# Side-chain swaps in a minibinder against RNA polymerase sigma factor SigM

Target, SigM from the PVC group (possibly a single domain): MAELNPTEQFIQLLTENQNRLYGYIFSLIGERSHAADVLQETNVVLWRKIDQFDHRKPFLPWAFTIARYQVLANLRDRKRDRVLLDSELVETISSEAESMAEQIESVRDALSRCLERLNSSNRELIESRYFEAKPLDEMARDSSRTTGAIKVALLRIRKQLGECIQHRLATES

Starting minibinder, 65 residues: NALGGFTMRQYDRLIFDITQREKFIRALRAQGLGLTDDEEEAKVNRYADLYIEVALARIDELGIQ

Predicted starting complex, target first:
Amino acid sequence: MAELNPTEQFIQLLTENQNRLYGYIFSLIGERSHAADVLQETNVVLWRKIDQFDHRKPFLPWAFTIARYQVLANLRDRKRDRVLLDSELVETISSEAESMAEQIESVRDALSRCLERLNSSNRELIESRYFEAKPLDEMARDSSRTTGAIKVALLRIRKQLGECIQHRLATES
Amino acid sequence: NALGGFTMRQYDRLIFDITQREKFIRALRAQGLGLTDDEEEAKVNRYADLYIEVALARIDELGIQ
Repeated sequence: MAELNPTEQFIQLLTENQNRLYGYIFSLIGERSHAADVLQETNVVLWRKIDQFDHRKPFLPWAFTIARYQVLANLRDRKRDRVLLDSELVETISSEAESMAEQIESVRDALSRCLERLNSSNRELIESRYFEAKPLDEMARDSSRTTGAIKVALLRIRKQLGECIQHRLATES
Repeated sequence: NALGGFTMRQYDRLIFDITQREKFIRALRAQGLGLTDDEEEAKVNRYADLYIEVALARIDELGIQ
């Protein structure tokens, strides 16, 4: 079998990349059996969309886009997570991430610089929220503040960091 | 230092929180997550976290370090 037609090439790509697709889906779900179910659903959708695949482009980026929608659709089928199901919002998220990817290294560098400028109190809040992933109510209890006060503080810090990042990117072009 | 204290994924998570979280929360609330008590706020934040994970996964699949 020296040569494969486009359908056979697609099947080969799909088969060869099953482990990578599973790993990607697992990174989004965090649970093995649930991720395996979504992988199977993703394979069905990829097969249905075979005519949309551009063989001149990498398979995995296209397949990961479809896998993301299957993760969110699967979570939608859970009654309590119905709101996650706006596919238009998911497409917007993916598009904005693609745009960010072009400059992500510069943004990381800018953020690192901007984090160094935070005072110790604001730095502790950022570290608790983003490094330790503490819930807001736990942060409020730990600091004897209301959850609302913590939210306002984090919003202000994120705005400060956002302004700092934008300034550095504009001046360091 | 900040780079020594955070992983690359934690940096990217903070980046998307800075640039996108409020937009995601507004969109989620517009879709009828009705009340804004503490439990609804926690639910809205968990969903925003999931959307940020989607963005992070997209960065990873593009092969950006």

The site was a long, mostly helical surface of SigM. Binder helix 1 lay along a hydrophobic stretch that included target Met100, Ile104, Leu111 and Tyr130, while helix 2 ran from the target loop around Leu84 past Ile93 and Ala97. All structures and binding effects here were computed rather than measured, and may be mistaken. Each mutant was built on and compared with the current lead, initially the starting design.

## D17P/F24S

D17P/F24S was predicted to reduce affinity sharply, and no reliable complex emerged. Binder Asp17 had hydrogen-bonded to target Tyr130, and binder Phe24 had rested against target Ile93. Proline probably disrupted helix 1, while serine offered little hydrophobic surface.

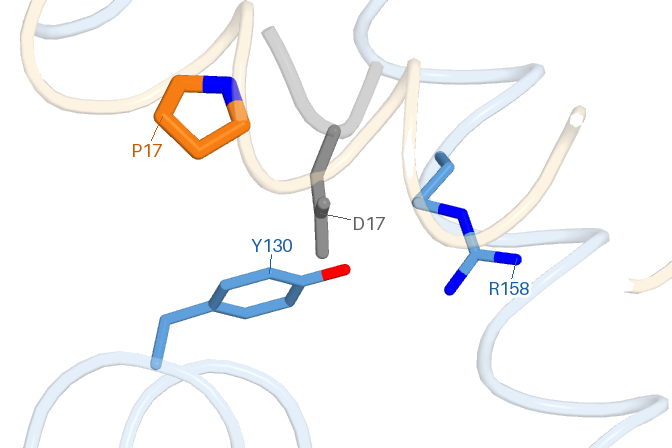
D17P laid onto the lead's pose near target Tyr130 and Arg158, with the old side chain gray, the new one orange and target residues blue. In every panel, a dashed line is a polar contact in that particular model; the text follows the consensus of the predictions, so the two can differ.

## Y47N/E53Y

Y47N/E53Y was evaluated for binding, and the prediction was neutral. Binder Asn47 lacked the tyrosine's contacts with target Asp81 and Leu84, and binder Tyr53 only grazed the surface. New contacts in the shifted pose, including binder Arg13 with target Tyr130, may have compensated. The lead was unchanged.

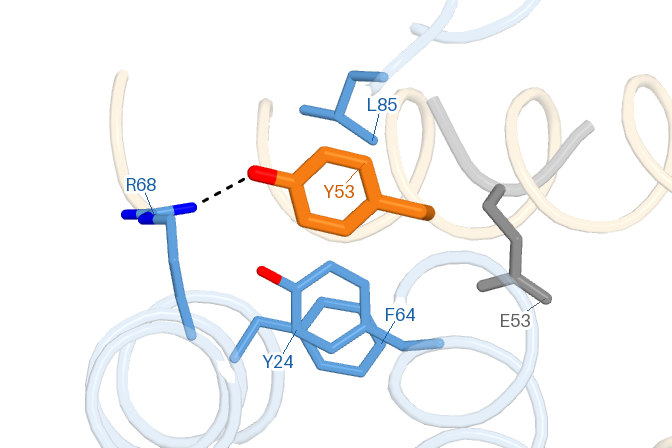
E53Y near target Tyr24, Phe64 and Arg68, with the old binder laid onto the new pose.

## L14K/E22V

In silico, the affinity of L14K/E22V fell far below that of the current lead, and the mutant could not be placed with confidence. Binder Leu14 had nestled among target Leu111, Ile126 and Tyr130, a likely poor setting for a charge. Valine also could not reproduce the salt bridge from binder Glu22 to target Arg158.

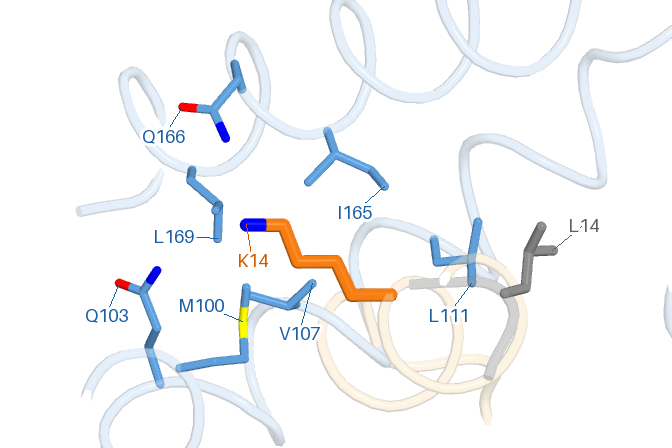
L14K laid onto the lead's pose, with target Val107, Leu111 and Ile165.

## R58I/E61I

R58I/E61I left predicted binding essentially where it was, and was not kept. Binder Ile58 met target Ser94 and Ala97, giving up a salt bridge to Glu98 but escaping the like charge of Arg68, effects that may have cancelled. As the pose shifted, binder position 61 moved from target Phe64 to Tyr22.

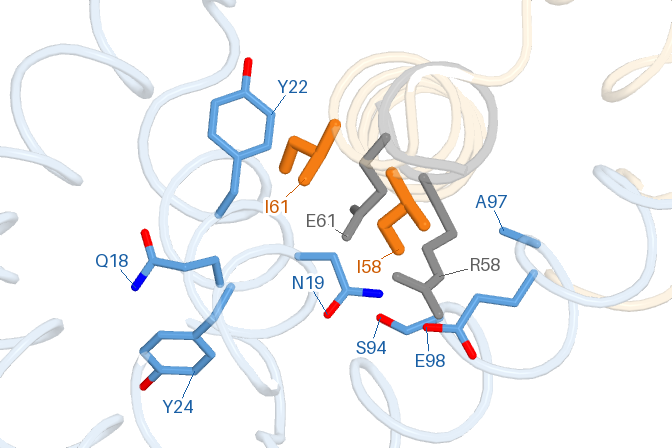
R58I and E61I with target Tyr22, Ser94, Ala97 and Glu98.

## Y11I/R58A

Compared with the current lead, Y11I/R58A was expected to bind far more weakly. Binder Tyr11 had covered target Leu111, Ser112 and Leu115, and binder Arg58 had paired with target Glu98. Both side chains became smaller, but without a dependable model the loss could not be traced to either.

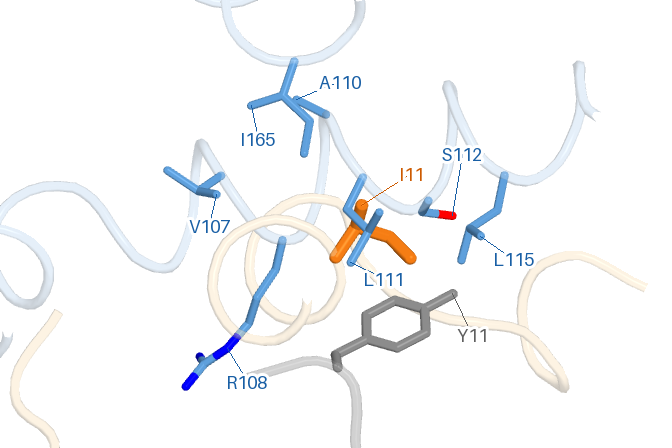
Y11I laid onto the lead's pose, with target Leu111, Ser112 and Leu115.

## L14P/E61D

The computed verdict on L14P/E61D was strongly unfavorable, with no trustworthy binding mode. Proline plausibly distorted helix 1 while removing the leucine that met target Leu111, Ile126 and Tyr130. Any effect of shortening binder Glu61, previously against target Phe64, could not be separated.

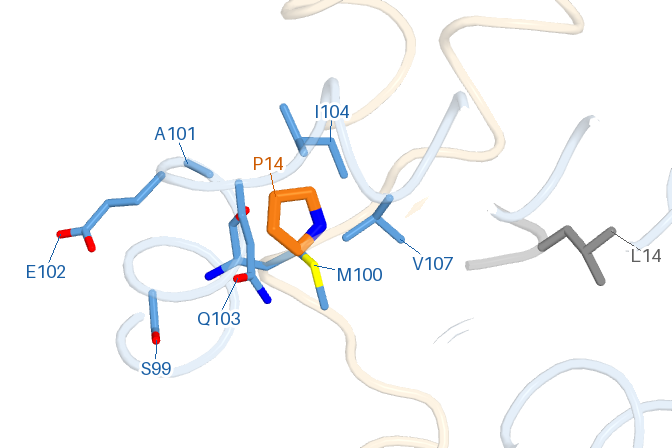
L14P laid onto the lead's pose, with target Met100, Ile104 and Val107.

## T19R/E53Q

The modelled affinity of T19R/E53Q declined steeply, and its placement was uncertain. Binder Thr19 and Glu53 had only brushed target Met100 and Leu28, respectively, so lost contacts did not explain the result. A long, charged arginine may have been hard to accommodate there.

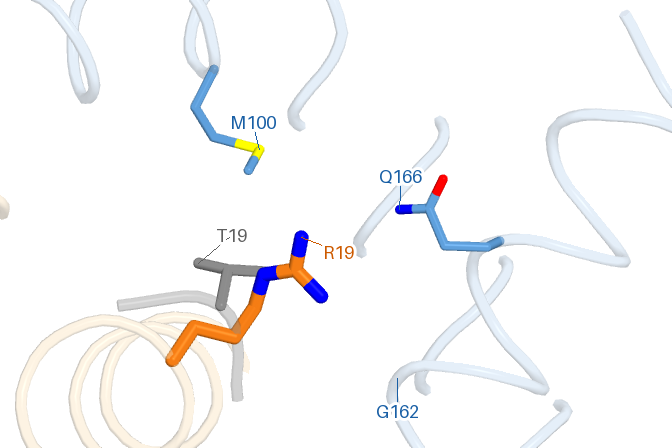
T19R laid onto the lead's pose, with target Met100, Gly162 and Gln166.

## I15F/D17Y

I15F/D17Y pushed predicted binding downward. Binder Phe15 kept target Met100 and Val107 and reached Ile165, but lost Ile104, Arg108 and Leu111. Binder Tyr17 touched target Tyr130 without the aspartate's hydrogen bond. The pose shifted, suggesting that one or both rings fitted poorly.

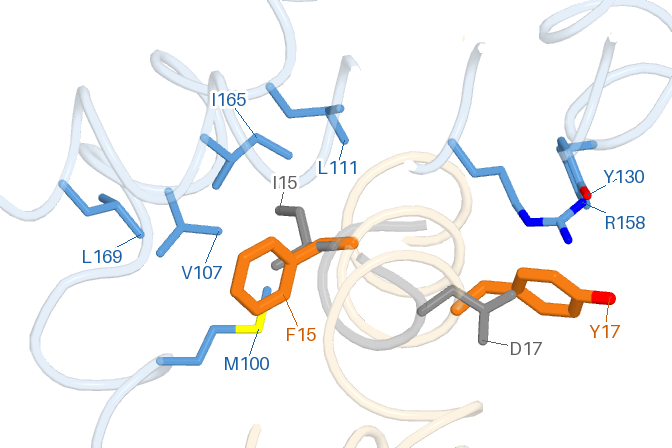
I15F and D17Y with target Met100, Val107, Tyr130 and Arg158.

## Q10M/K23Y

Q10M/K23Y was predicted to lower affinity. Binder Met10 stayed against target Phe131 but could not hydrogen-bond to its backbone, and binder Tyr23 stayed against target Glu96 without the salt bridge. Simple contact apparently did not replace these polar interactions, even with a new salt bridge from binder Asp17 to target Arg158.

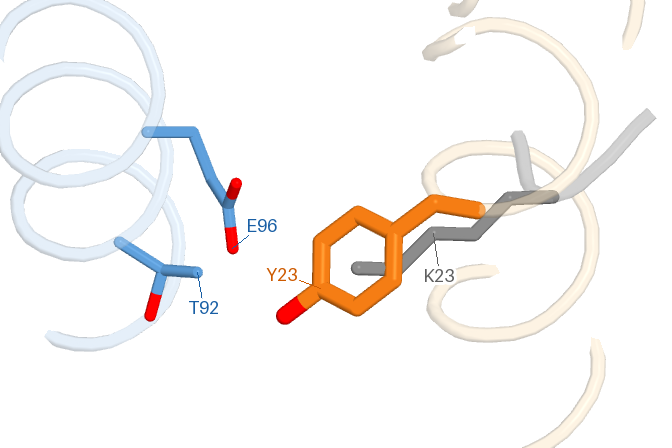
K23Y with target Thr92 and Glu96.

## F6W/A55Y

When F6W/A55Y was evaluated, the prediction was strongly favorable, and it became the current lead. Binder Trp6 retained target Glu127 and Phe131 and added Ile126 and Tyr130. Where alanine had scarcely reached SigM, binder Tyr55 spread across target Ala97, Met100, Ala101 and Ile104. Both larger rings probably buried more hydrophobic surface in the shifted pose, although neither swap was tested alone.

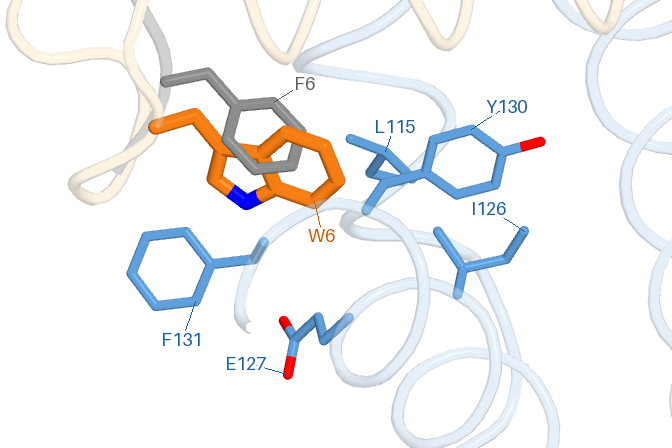
F6W with target Ile126, Glu127, Tyr130 and Phe131.

## W6M/E53H

In silico, the affinity of W6M/E53H declined relative to the new lead. Of the tryptophan's partners, binder Met6 retained only target Phe131, consistent with a preference for a broad ring. Binder position 53 exchanged contact with target Phe26 for a hydrogen bond to the backbone of target Arg20, which evidently did not compensate.

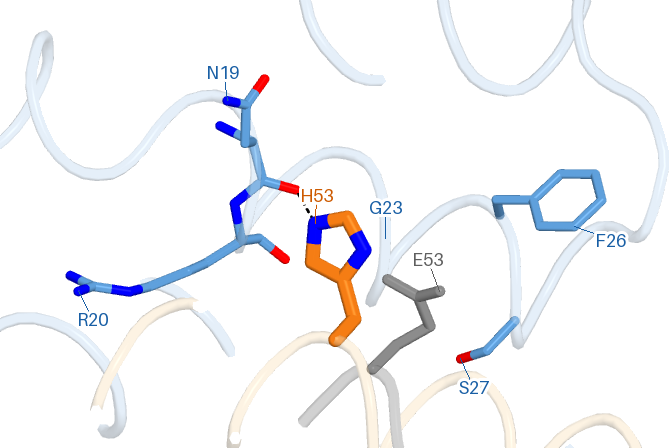
E53H with target Arg20, Gly23 and Phe26.

## R46A/I59V

R46A/I59V moved predicted binding neither up nor down, and the lead stood. Binder Ala46 still touched target Val83 and Leu85, while binder Val59 kept target Ala101 but lost Ile104. The trimmed atoms seemed to contribute little in this background.

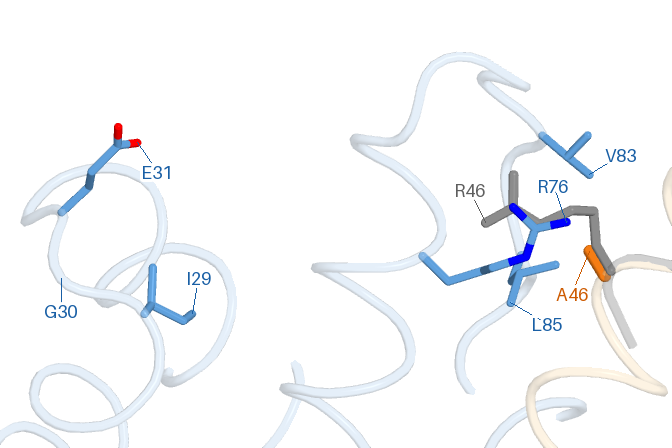
R46A with target Val83 and Leu85.

## Q20N/E41K

Q20N/E41K was expected to weaken binding greatly. The shorter binder Asn20 hardly reached target Glu96, and charge reversal at binder position 41 removed a salt bridge to target Arg129. The pose moved and binder Glu22 lost its pairing with target Arg158, so the damage may have spread beyond the swapped sites.

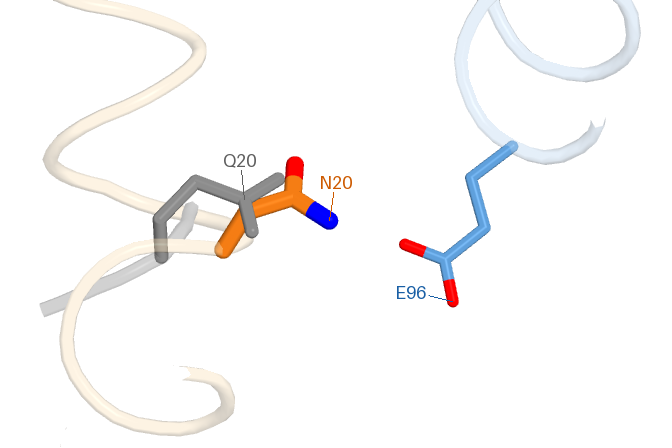
Q20N with target Glu96.

## D37G/E53Y

The computed call on D37G/E53Y was strongly unfavorable. Glycine removed the salt bridge from binder Asp37 to target Lys151 and may have loosened helix 2. Binder Tyr53 merely skimmed target Leu28, whereas the glutamate had contacted target Phe26. In the altered pose, binder Glu22 again parted from target Arg158.

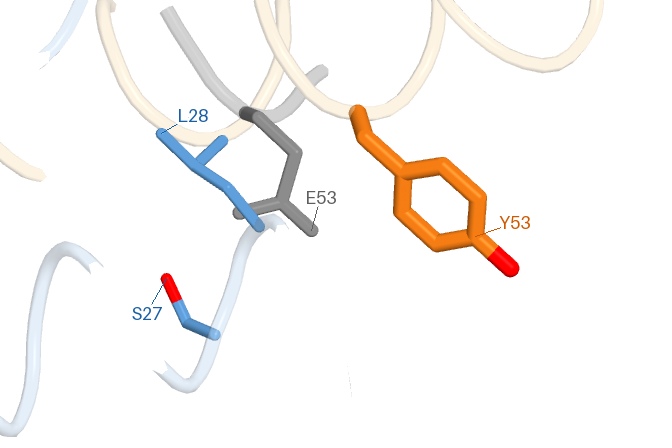
E53Y near target Ser27 and Leu28, with the old binder laid onto the new pose.

## D12F/Y55A

The modelled affinity of D12F/Y55A improved over the current lead, and both swaps were carried forward. Binder position 12 traded a salt bridge with target Arg108 for contact with Met100, Ala101 and Ile104, the patch vacated as binder Tyr55 reverted to alanine. An aromatic ring could apparently serve this patch from either helix. Binder Ala2 also gained a hydrogen bond from its backbone to target Ser112.

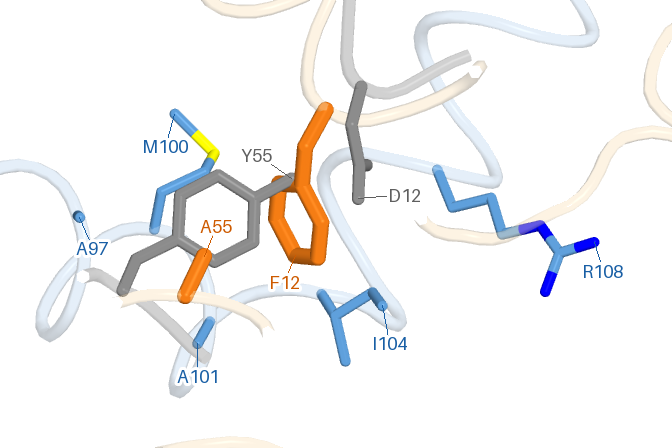
Y55A and D12F with target Ala97, Met100, Ala101, Ile104 and Arg108.

## Y11I/F24V

Y11I/F24V pushed predicted binding upward and became the current lead. The local contacts did not explain this, since both narrowed: binder Ile11 kept only target Arg108, and binder Val24 only target Ile93. Smaller side chains may have eased contacts elsewhere, as binder Trp6 regained target Glu127 and binder Tyr47 reached target Val90. The contrast with Y11I/R58A suggested that the partner swap or the background mattered.

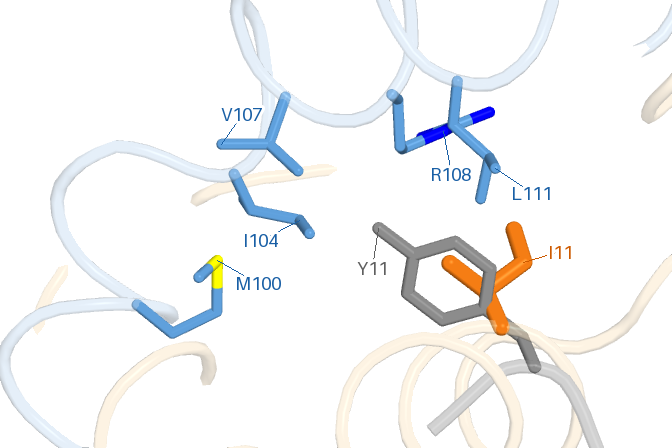
Y11I with target Ile104, Arg108 and Leu111.

## A27E/E39V

A27E/E39V was predicted to reduce affinity relative to the current lead. Binder Glu27 placed a charge against hydrophobic target Leu89, and binder Val39 lost the salt bridge to target Arg82. Either could have contributed to the pose shift, in which binder Lys43 and Arg46 lost hydrogen bonds to the target backbone.

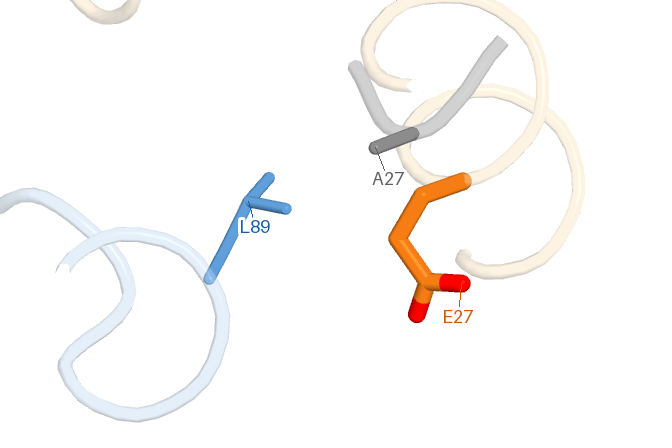
A27E with target Leu89.

## F6W/Y11I/D12F/F24V

The best design overall: NALGGWTMRQIFRLIFDITQREKVIRALRAQGLGLTDDEEEAKVNRYADLYIEVALARIDELGIQ

It differed from the start by these four swaps and was predicted to bind far better, with a confidently modelled interface.

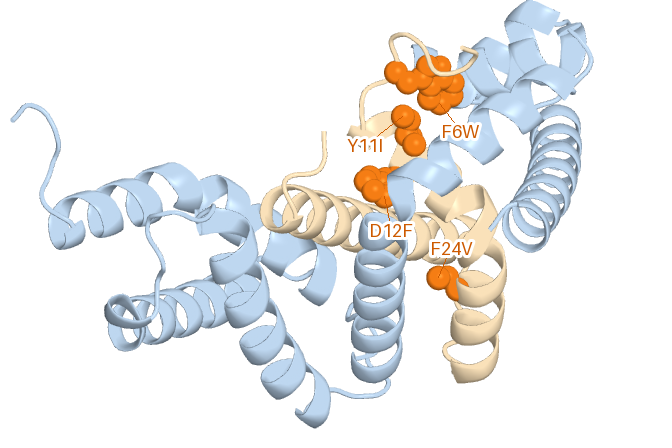
The final complex, with SigM pale blue, the binder pale orange and side chains that differ from the start as orange spheres.

## What the predictions favored

Because every swap came paired, single-position preferences remained inferences. The predictions favored a broad aromatic at binder position 6, against target Tyr130 and Phe131, and another over target Met100, Ala101 and Ile104, better supplied by binder Phe12 than by Tyr55. Aliphatic binder Leu14 and Ile15 carried the hydrophobic center, while modest branched side chains suited positions 11 and 24 once Trp6 and Phe12 were present. Binder positions 46, 47 and 59 tolerated smaller residues.

Around this core, the models favored keeping the hydrogen bonds of binder Gln10 and Asp17, a positive binder residue 23 opposite target Glu96, and acidic binder residues 22, 37, 39 and 41 near the target's basic side chains. They disfavored mutants carrying proline in helix 1, glycine at binder position 37, a bulky ring at 15, or new charges at 14, 19 or 27.